Shaping a minibinder against a DUF3467 protein

The target is a DUF3467 domain-containing protein from Bacteroidota, or possibly one domain of it: MNIELDSSIADGSYCNLAIINHSVSEFVLDFVNIMPGLPKHKVKSRIILAPHHAKRLSKALIENINRFEHKNGEIKDTDKPQIPLNFGPTGKA

The starting design is a 67-residue minibinder: DEVEEYFKAISEIVDEYAELNPSGDSSLIIIFWSDKEIIEEIIEKMREYFERKDLGGRIRIYFAALN

Folding the sequences together gives this model.
Amino acid sequence: MNIELDSSIADGSYCNLAIINHSVSEFVLDFVNIMPGLPKHKVKSRIILAPHHAKRLSKALIENINRFEHKNGEIKDTDKPQIPLNFGPTGKA
Amino acid sequence: DEVEEYFKAISEIVDEYAELNPSGDSSLIIIFWSDKEIIEEIIEKMREYFERKDLGGRIRIYFAALN
């Protein structure tokens, strides 16, 4: 099986913001590059996944991160920043 | 000011999604990556913004430091 990477997207897109949204039928992942000084910010890439595929992608990403940490050491995101993760009711079910 | 511009851009995204989903039936998660100092300042601004807009429960924003 061959996978081709179109030259128009081969360089990739730098993004500093992700928007995750869902309905009953699908998950939507929007990737944005917020650039100070611009009047509008556009979605650089939108990925639409069925719920089962979004769940599998989540697990695959975690596994890949675990392998990275095995080789390179733990990614330190809990020891440095004391940053609130949520802006809304917490602890509510 | 760079922090103000990031805050404005994120706030506009939140407002736009909220207007497109007025029923409150959708859930929105935003993850923003920036320098730690920028994130700390933005968090203070976003807290006040969310309290005024009454968007709690529908929108969650995660901030990830680059360093």
């Amino acid at each position: 099986m061959n996978i081709e990477l179109d030259s128009s997207i081969a360089d990739g897109s730098y993004c500093n913001l992700a928007i995750i949204n869902h309905s009953v039928s699908e998950f939507v992942l929007d990737f944005v590059n917020i650039m100070p000084g611009l009047p509008k910010h556009k979605v650089k890439s939108r990925i639409i996944l069925a719920p089962h595929h979004a769940k599998r992608l989540s697990k695959a990403l975690i596994e890949n991160i675990n392998r990275f940490e095995h080789k390179n050491g733990e990614i330190k995101d809990t020891d440095k920043p004391q940053i609130p993760l949520n802006f809304g009711p917490t602890g509510k079910a | 000011d760079e922090v103000e511009e990031y805050f404005k851009a994120i706030s506009e995204i939140v407002d736009e999604y909220a207007e497109l989903n007025p029923s409150g039936d959708s859930s929105l998660i935003i993850i923003f990556w920036s320098d730690k100092e920028i994130i700390e300042e933005i968090i203070e601004k976003m807290r006040e913004y969310f309290e005024r807009k009454d968007l709690g429960g529908r929108i969650r924003i995660y901030f990830a430091a680059l360093n």

The site centers on a target strand running from Asn16 to Ser23. The binder lays its first strand alongside, with Ile29, Ile31 and Trp33 making backbone hydrogen bonds to the target's Ile20, Ala18 and Asn16. Its first helix covers a hydrophobic patch formed by target Leu17, Ile19, Ile34 and Pro36, while its second helix meets Ile83 and Phe87 in the target's tail.

All structures and outcomes here are computed by a model, and none is measured. Each step changes the best design so far, called the incumbent, and is compared with it.

The first step, G24Q, leaves the ranking about the same. The binder's loop glycine has no lasting contact with the target, and glutamine only grazes target Pro89. Binder Ile61 and Tyr62 pick up contacts with the target's tail, but these bring no clear benefit, and the starting design stays.

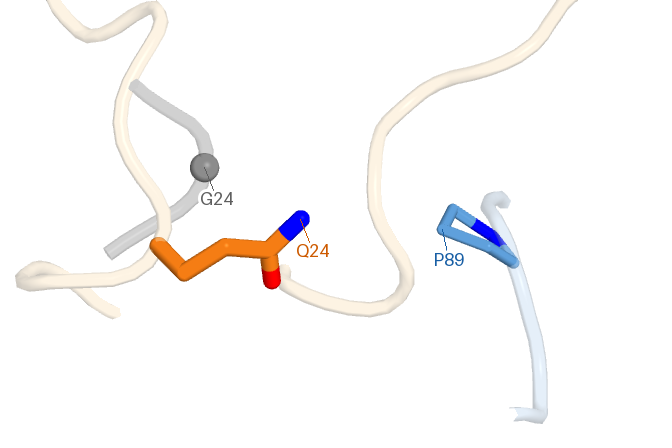
G24Q near target Pro89, with the old binder overlaid on the new pose, the old side chain gray, the new one orange and the target's residues blue. In every panel, a dashed line is a polar contact in that particular model; the text goes by what most predictions agree on, which may be fewer bonds.

Next, I10V+F63G performs on a par with the incumbent in silico. Shortening binder Ile10 gives up its contact with target Leu17 for a faint touch on Ile34. Binder Phe63 only skims target Ile83, so its ring may have little to contribute. Other contacts with target Asn16 and Leu17 disappear as new ones form with Asn21 and Asp30, possibly an even trade.

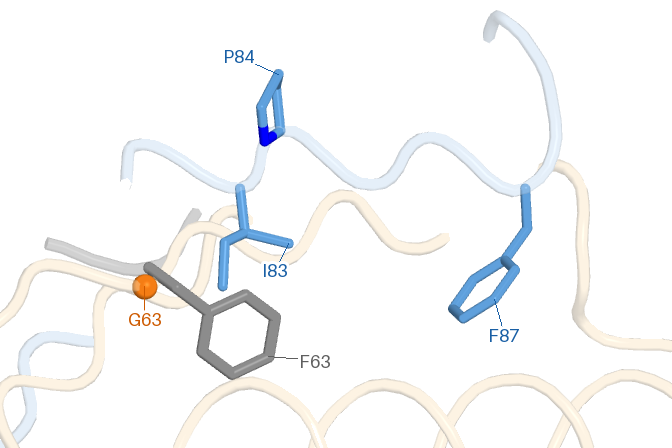
F63G beside target Ile83, Pro84 and Phe87.

With S26N, the model finds the design about as likely to bind as before. Neither serine nor asparagine at this binder loop position holds a steady contact with the target. Elsewhere, binder Ile10 slips off target Leu17 at no evident cost.

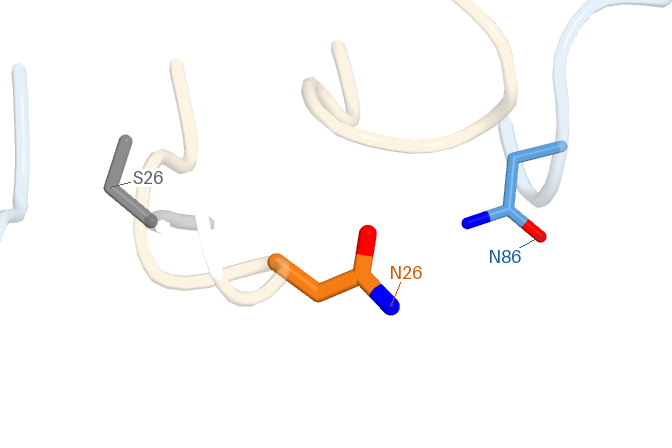
S26N and target Asn86, with the old binder overlaid on the new pose.

A65V is predicted to leave the stability of the complex essentially unchanged. Neither residue engages the target from this spot in the binder's second strand, so valine's extra carbons probably have no target surface to bury against. Binder Tyr62 does gain a contact with target Pro84.

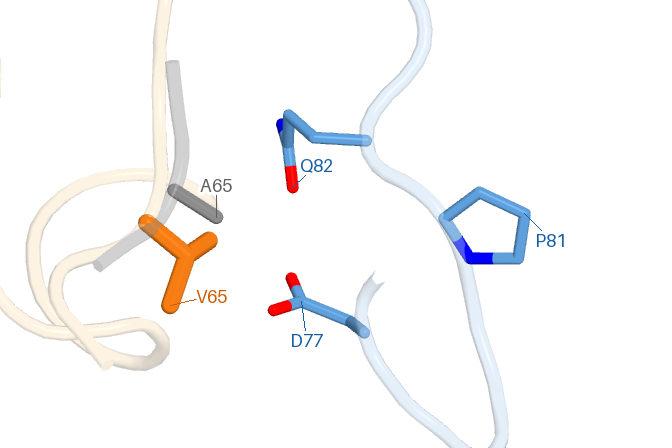
A65V with target Asp77, Pro81 and Gln82.

In the binder's second helix, R47K ranks about level with the incumbent. Arginine has no consistent partner here, whereas lysine keeps the positive charge and rests against target Leu85. A contact between a flexible side chain and a loop may simply be worth little.

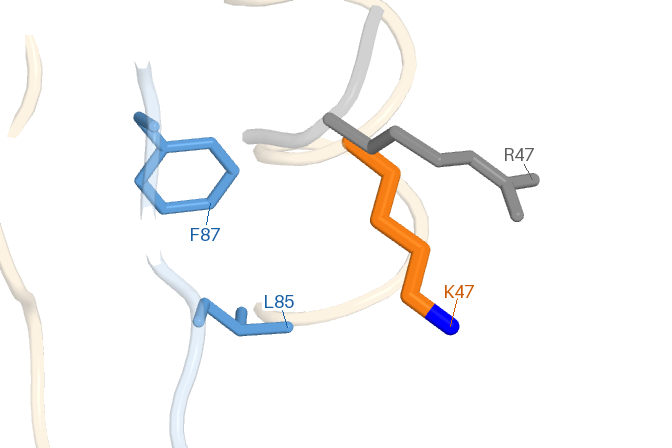
R47K beside target Leu85 and Phe87.

Y17H, in the first helix, also makes little predicted difference. Binder Tyr17 only brushes target Asn21, and the smaller histidine keeps no regular contact. Meanwhile binder Ile59 finds target Phe87, and binder Ala9 loses target His41.

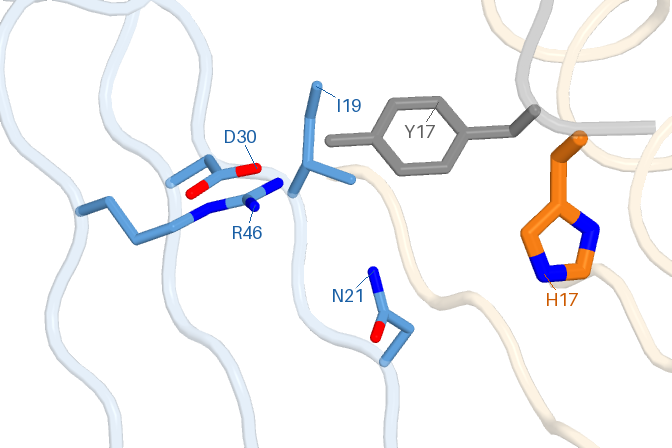
Y17H with target Ile19, Asn21, Asp30 and Arg46.

The substitution S27V neither outperforms nor underperforms in silico. Valine generally suits a strand, but at this end of the binder's first strand it stays, like serine, on the fringe of target Ile20, Asn21 and His22. Binder Ser26 gains a contact with target His22 and binder Gly57 a backbone hydrogen bond with target Phe87, while the contact with target His41 again drops away.

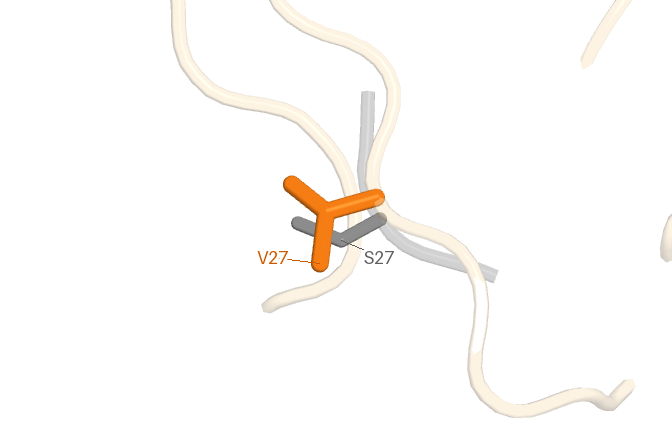
S27V with the old binder overlaid on the new pose and no target residue near enough to draw.

A9W+F63Y ranks worse and is discarded. In the incumbent, the small binder Ala9 fits against target Ile34 and His41, and binder Phe63 lightly touches target Ile83. The model cannot place the variant reliably, so there are no new contacts to read. Tryptophan may be too bulky for the alanine's space, but neither substitution is tested alone, and the blame remains open.

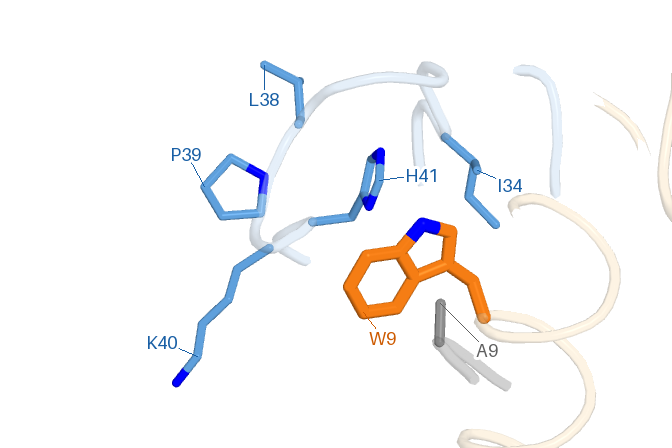
A9W among target Ile34, Leu38, Pro39, Lys40 and His41.

S27H leaves predicted binding about where it was. In place of serine's glancing contacts, the binder's histidine lies against target His22 and hydrogen bonds to it, including backbone to backbone. Binder Phe32 also reaches target Ile34, and binder Ile61 reaches target Phe87. The contacts do not explain why this richer interface earns nothing.

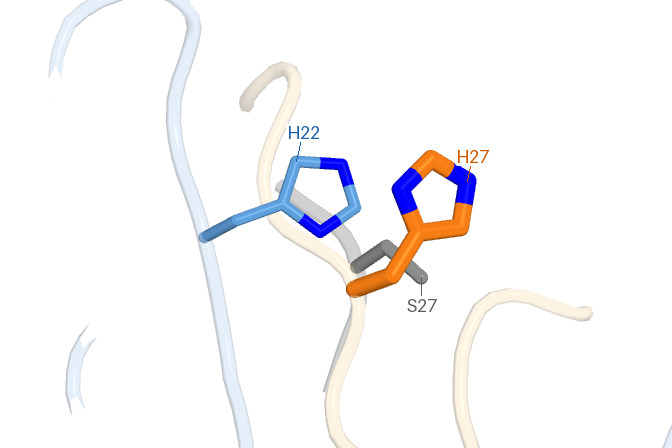
S27H beside target His22.

Together, I13V+S27R rank much like the incumbent. Binder Ile13 spans target Leu17 and Ile19, whereas the shorter valine retains only Ile19, and binder Ile10 also lets go of Leu17. Arginine at binder position 27 remains as peripheral as serine. The helix's hold on target Leu17 appears to have some slack.

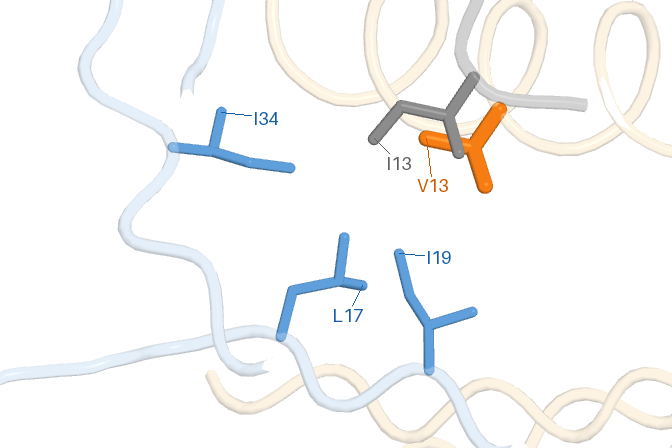
I13V with target Leu17, Ile19 and Ile34.

E2D+S27W is predicted neither to stabilize nor to destabilize the complex appreciably. At the start of the binder's first helix, aspartate preserves both glutamate's charge and its contact with target Pro36. Even tryptophan at binder position 27 merely skirts target Ile20, Asn21 and His22, suggesting that size matters little there.

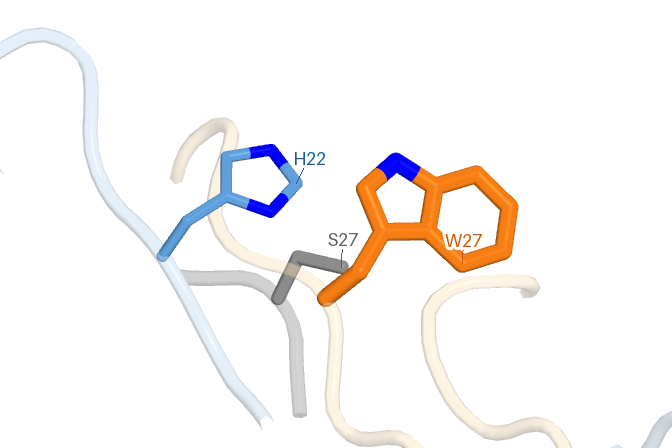
S27W beside target His22.

F50V, in the second helix, comes out roughly even in silico. Binder Phe50 leans on target Phe87, and valine maintains that contact. A smaller hydrophobic group seems to serve as well as an aromatic ring.

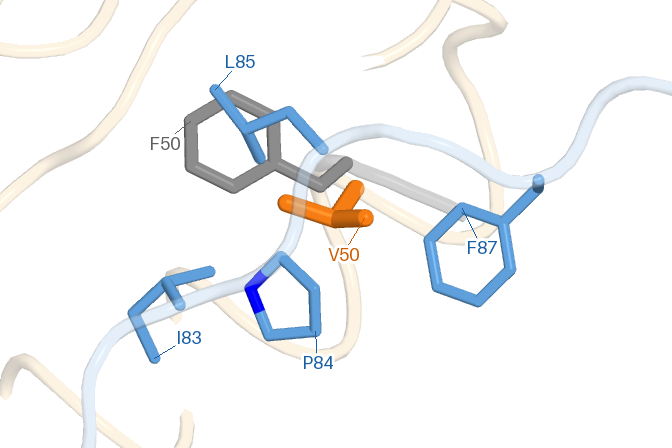
F50V with target Ile83, Pro84, Leu85 and Phe87, the old binder overlaid on the new pose.

By the model, G57Y is no more or less likely to bind, so the starting design is still the incumbent. The binder's loop glycine has no stable partner, and tyrosine makes only marginal contact with target Phe87 and Gly88, probably burying little of its ring. Binder Phe63 additionally settles against target Gln82.

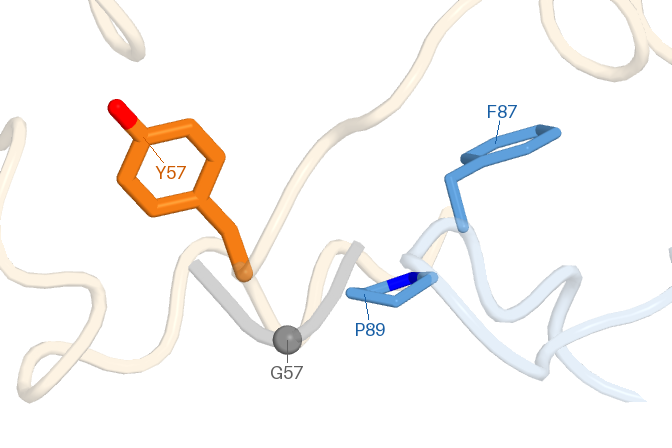
G57Y near target Phe87 and Pro89.

I30F, in the middle of the binder's first strand, outperforms the incumbent in silico and takes its place. Isoleucine sits against target Leu17, while phenylalanine sits against target Ile19. The neighbors rearrange: binder Ile13 and Leu28 give up target Ile19, binder Ile10 leaves target Leu17, and both of those helix isoleucines now meet target Ile34. The binder's Asn21 also forms a hydrogen bond with the target's Asn21. The broad ring plausibly fills this hydrophobic patch better, letting the helix cover Ile34.

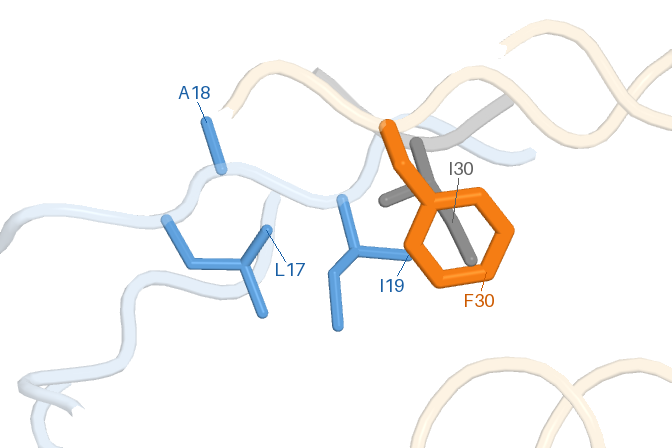
I30F against target Leu17, Ala18 and Ile19.

On that background, N21Y+S26N is predicted to stabilize the complex, and both loop substitutions are carried forward. Binder position 21 trades its hydrogen bond to target Asn21 for tyrosine packing against the same residue. Binder Asn26 comes within light contact of target Asn21, His22 and Ser23, where serine had nothing steady, and binder Phe30 adds target Leu17. Tyrosine, with its ring and polar tip, may suit this border between oily and polar surfaces. S26N alone was neutral, but in a different background, so the credit cannot be firmly assigned.

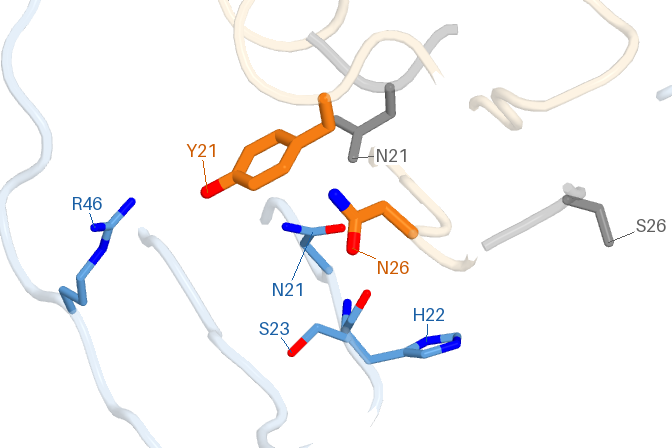
N21Y+S26N with target Asn21, His22, Ser23 and Arg46.

F32Y ranks far worse, and the incumbent stays. From the first strand, binder Phe32 nestles against target Asn16 and Ile34. With tyrosine there, the model finds no trustworthy arrangement of the complex. The only chemical difference is a hydroxyl, which may lack room or a hydrogen-bonding partner in a snug, largely nonpolar space.

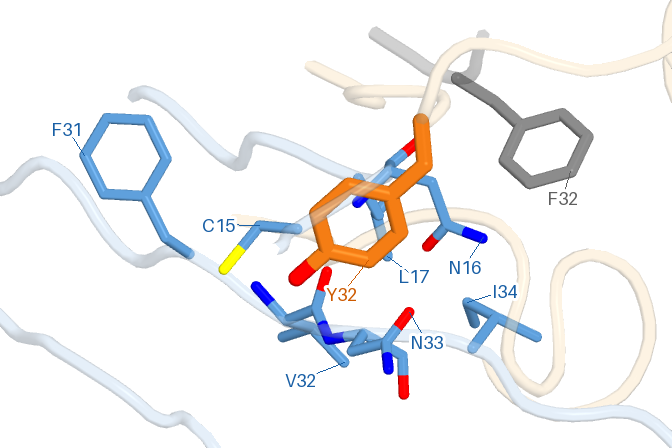
F32Y overlaid on the earlier design's pose, with target Cys15 to Leu17 and Phe31 to Ile34.

L28F, on the same strand, is predicted to destabilize the complex severely and is dropped. Binder Leu28 lies against target Asn21, but phenylalanine turns to target Ile19 and the binder shifts its position. Binder Phe32 loses target Asn16 and Ile34, and binder Glu2 loses target Pro36. New contacts with the target's Lys80, Leu85 and Phe87 do not compensate. One reading is that the new ring competes for space that binder Phe30 already fills.

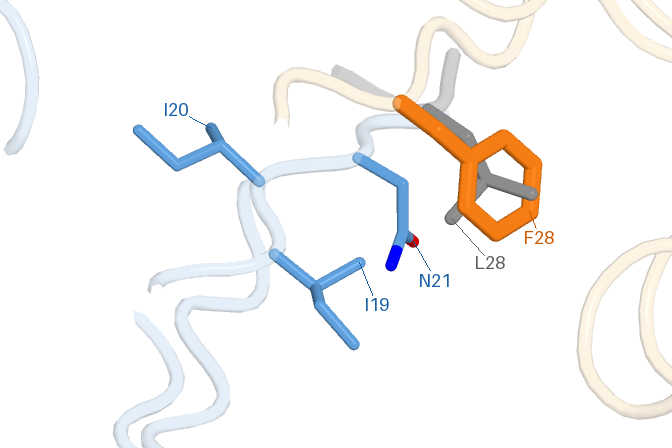
L28F with target Ile19, Ile20 and Asn21, the old binder overlaid on the new pose.

I29T makes the design more likely to bind, by the model, and is kept. Like isoleucine, threonine at this binder strand position pairs with target Ile20 through the backbone. Elsewhere, binder Asn26 gains a hydrogen bond to target Asn21 and binder Arg47 meets target Phe87, while binder Phe30 releases target Leu17. Threonine keeps the branched shape that strands favor while being smaller and more polar. Since its own contact is unchanged, the benefit may be indirect.

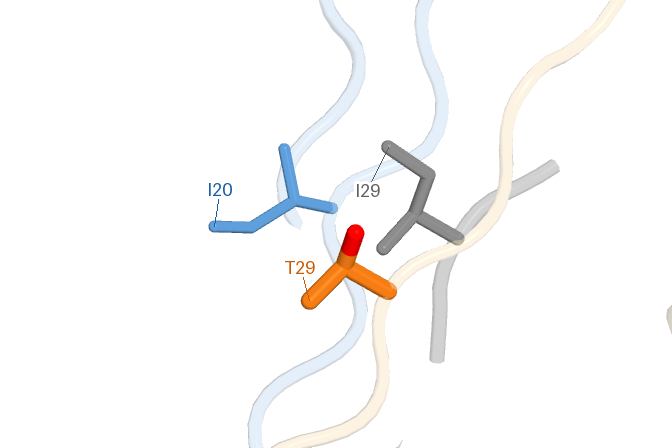
I29T beside target Ile20.

I59T, in the binder's second strand, ranks about the same and is not adopted. Isoleucine has no persistent target contact, and threonine only grazes target Phe87 and Gly88. Binder Arg47 loses target Phe87 without a clear penalty, which suggests that this contact is dispensable.

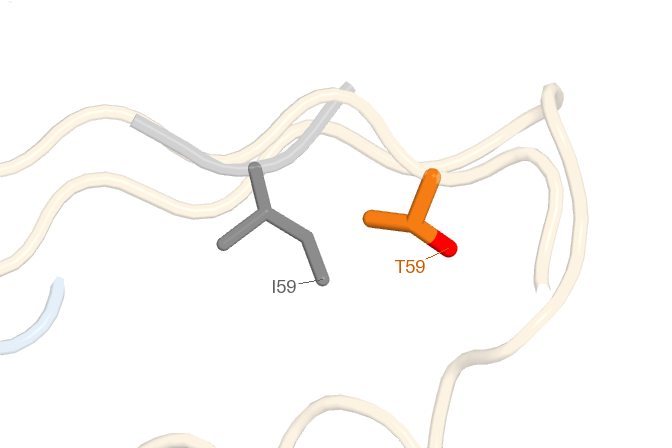
I59T with the old binder overlaid on the new pose and no target residue near enough to draw.

The best design overall carries N21Y+S26N+I29T+I30F. It ranks far better than the start, and the model is confident in its predicted interface.

Its sequence is: DEVEEYFKAISEIVDEYAELYPSGDNSLTFIFWSDKEIIEEIIEKMREYFERKDLGGRIRIYFAALN

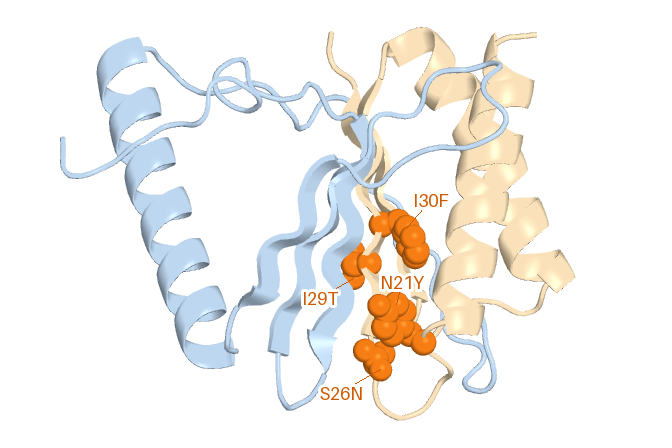
The whole final complex, with the target pale blue, the binder pale orange and the side chains that differ from the start shown as orange spheres.

The predictions favor a binder that pairs a strand with target Asn16 through His22 and covers the adjoining hydrophobic patch. Binder positions 27, 29, 31 and 33 supply the backbone hydrogen bonds, with threonine preferred over isoleucine at 29 and Trp33 spreading across target Cys15 to Ala18. Between them, the favored side chains are phenylalanine at 30, over target Ile19, and phenylalanine at 32, against target Asn16 and Ile34. The first helix completes the cover, with binder Tyr6, Ile10 and Ile13 presenting nonpolar surface to target Ile34, and binder Glu2 and Glu5 lying against target Pro36.

At the polar edge, the model favors side chains that can hydrogen bond. Binder Tyr21 and Asn26, which arrived as a pair, bond to target Arg46 and Asn21 respectively in the final design, and binder Tyr17 bonds to target Asp30. Changing the side chain at binder position 27 or adjusting contacts with the target's tail brings little predicted return. The things to avoid in the binder are a hydroxyl on the ring at 32, phenylalanine at 28 alongside Phe30, and the combination of tryptophan at 9 with tyrosine at 63.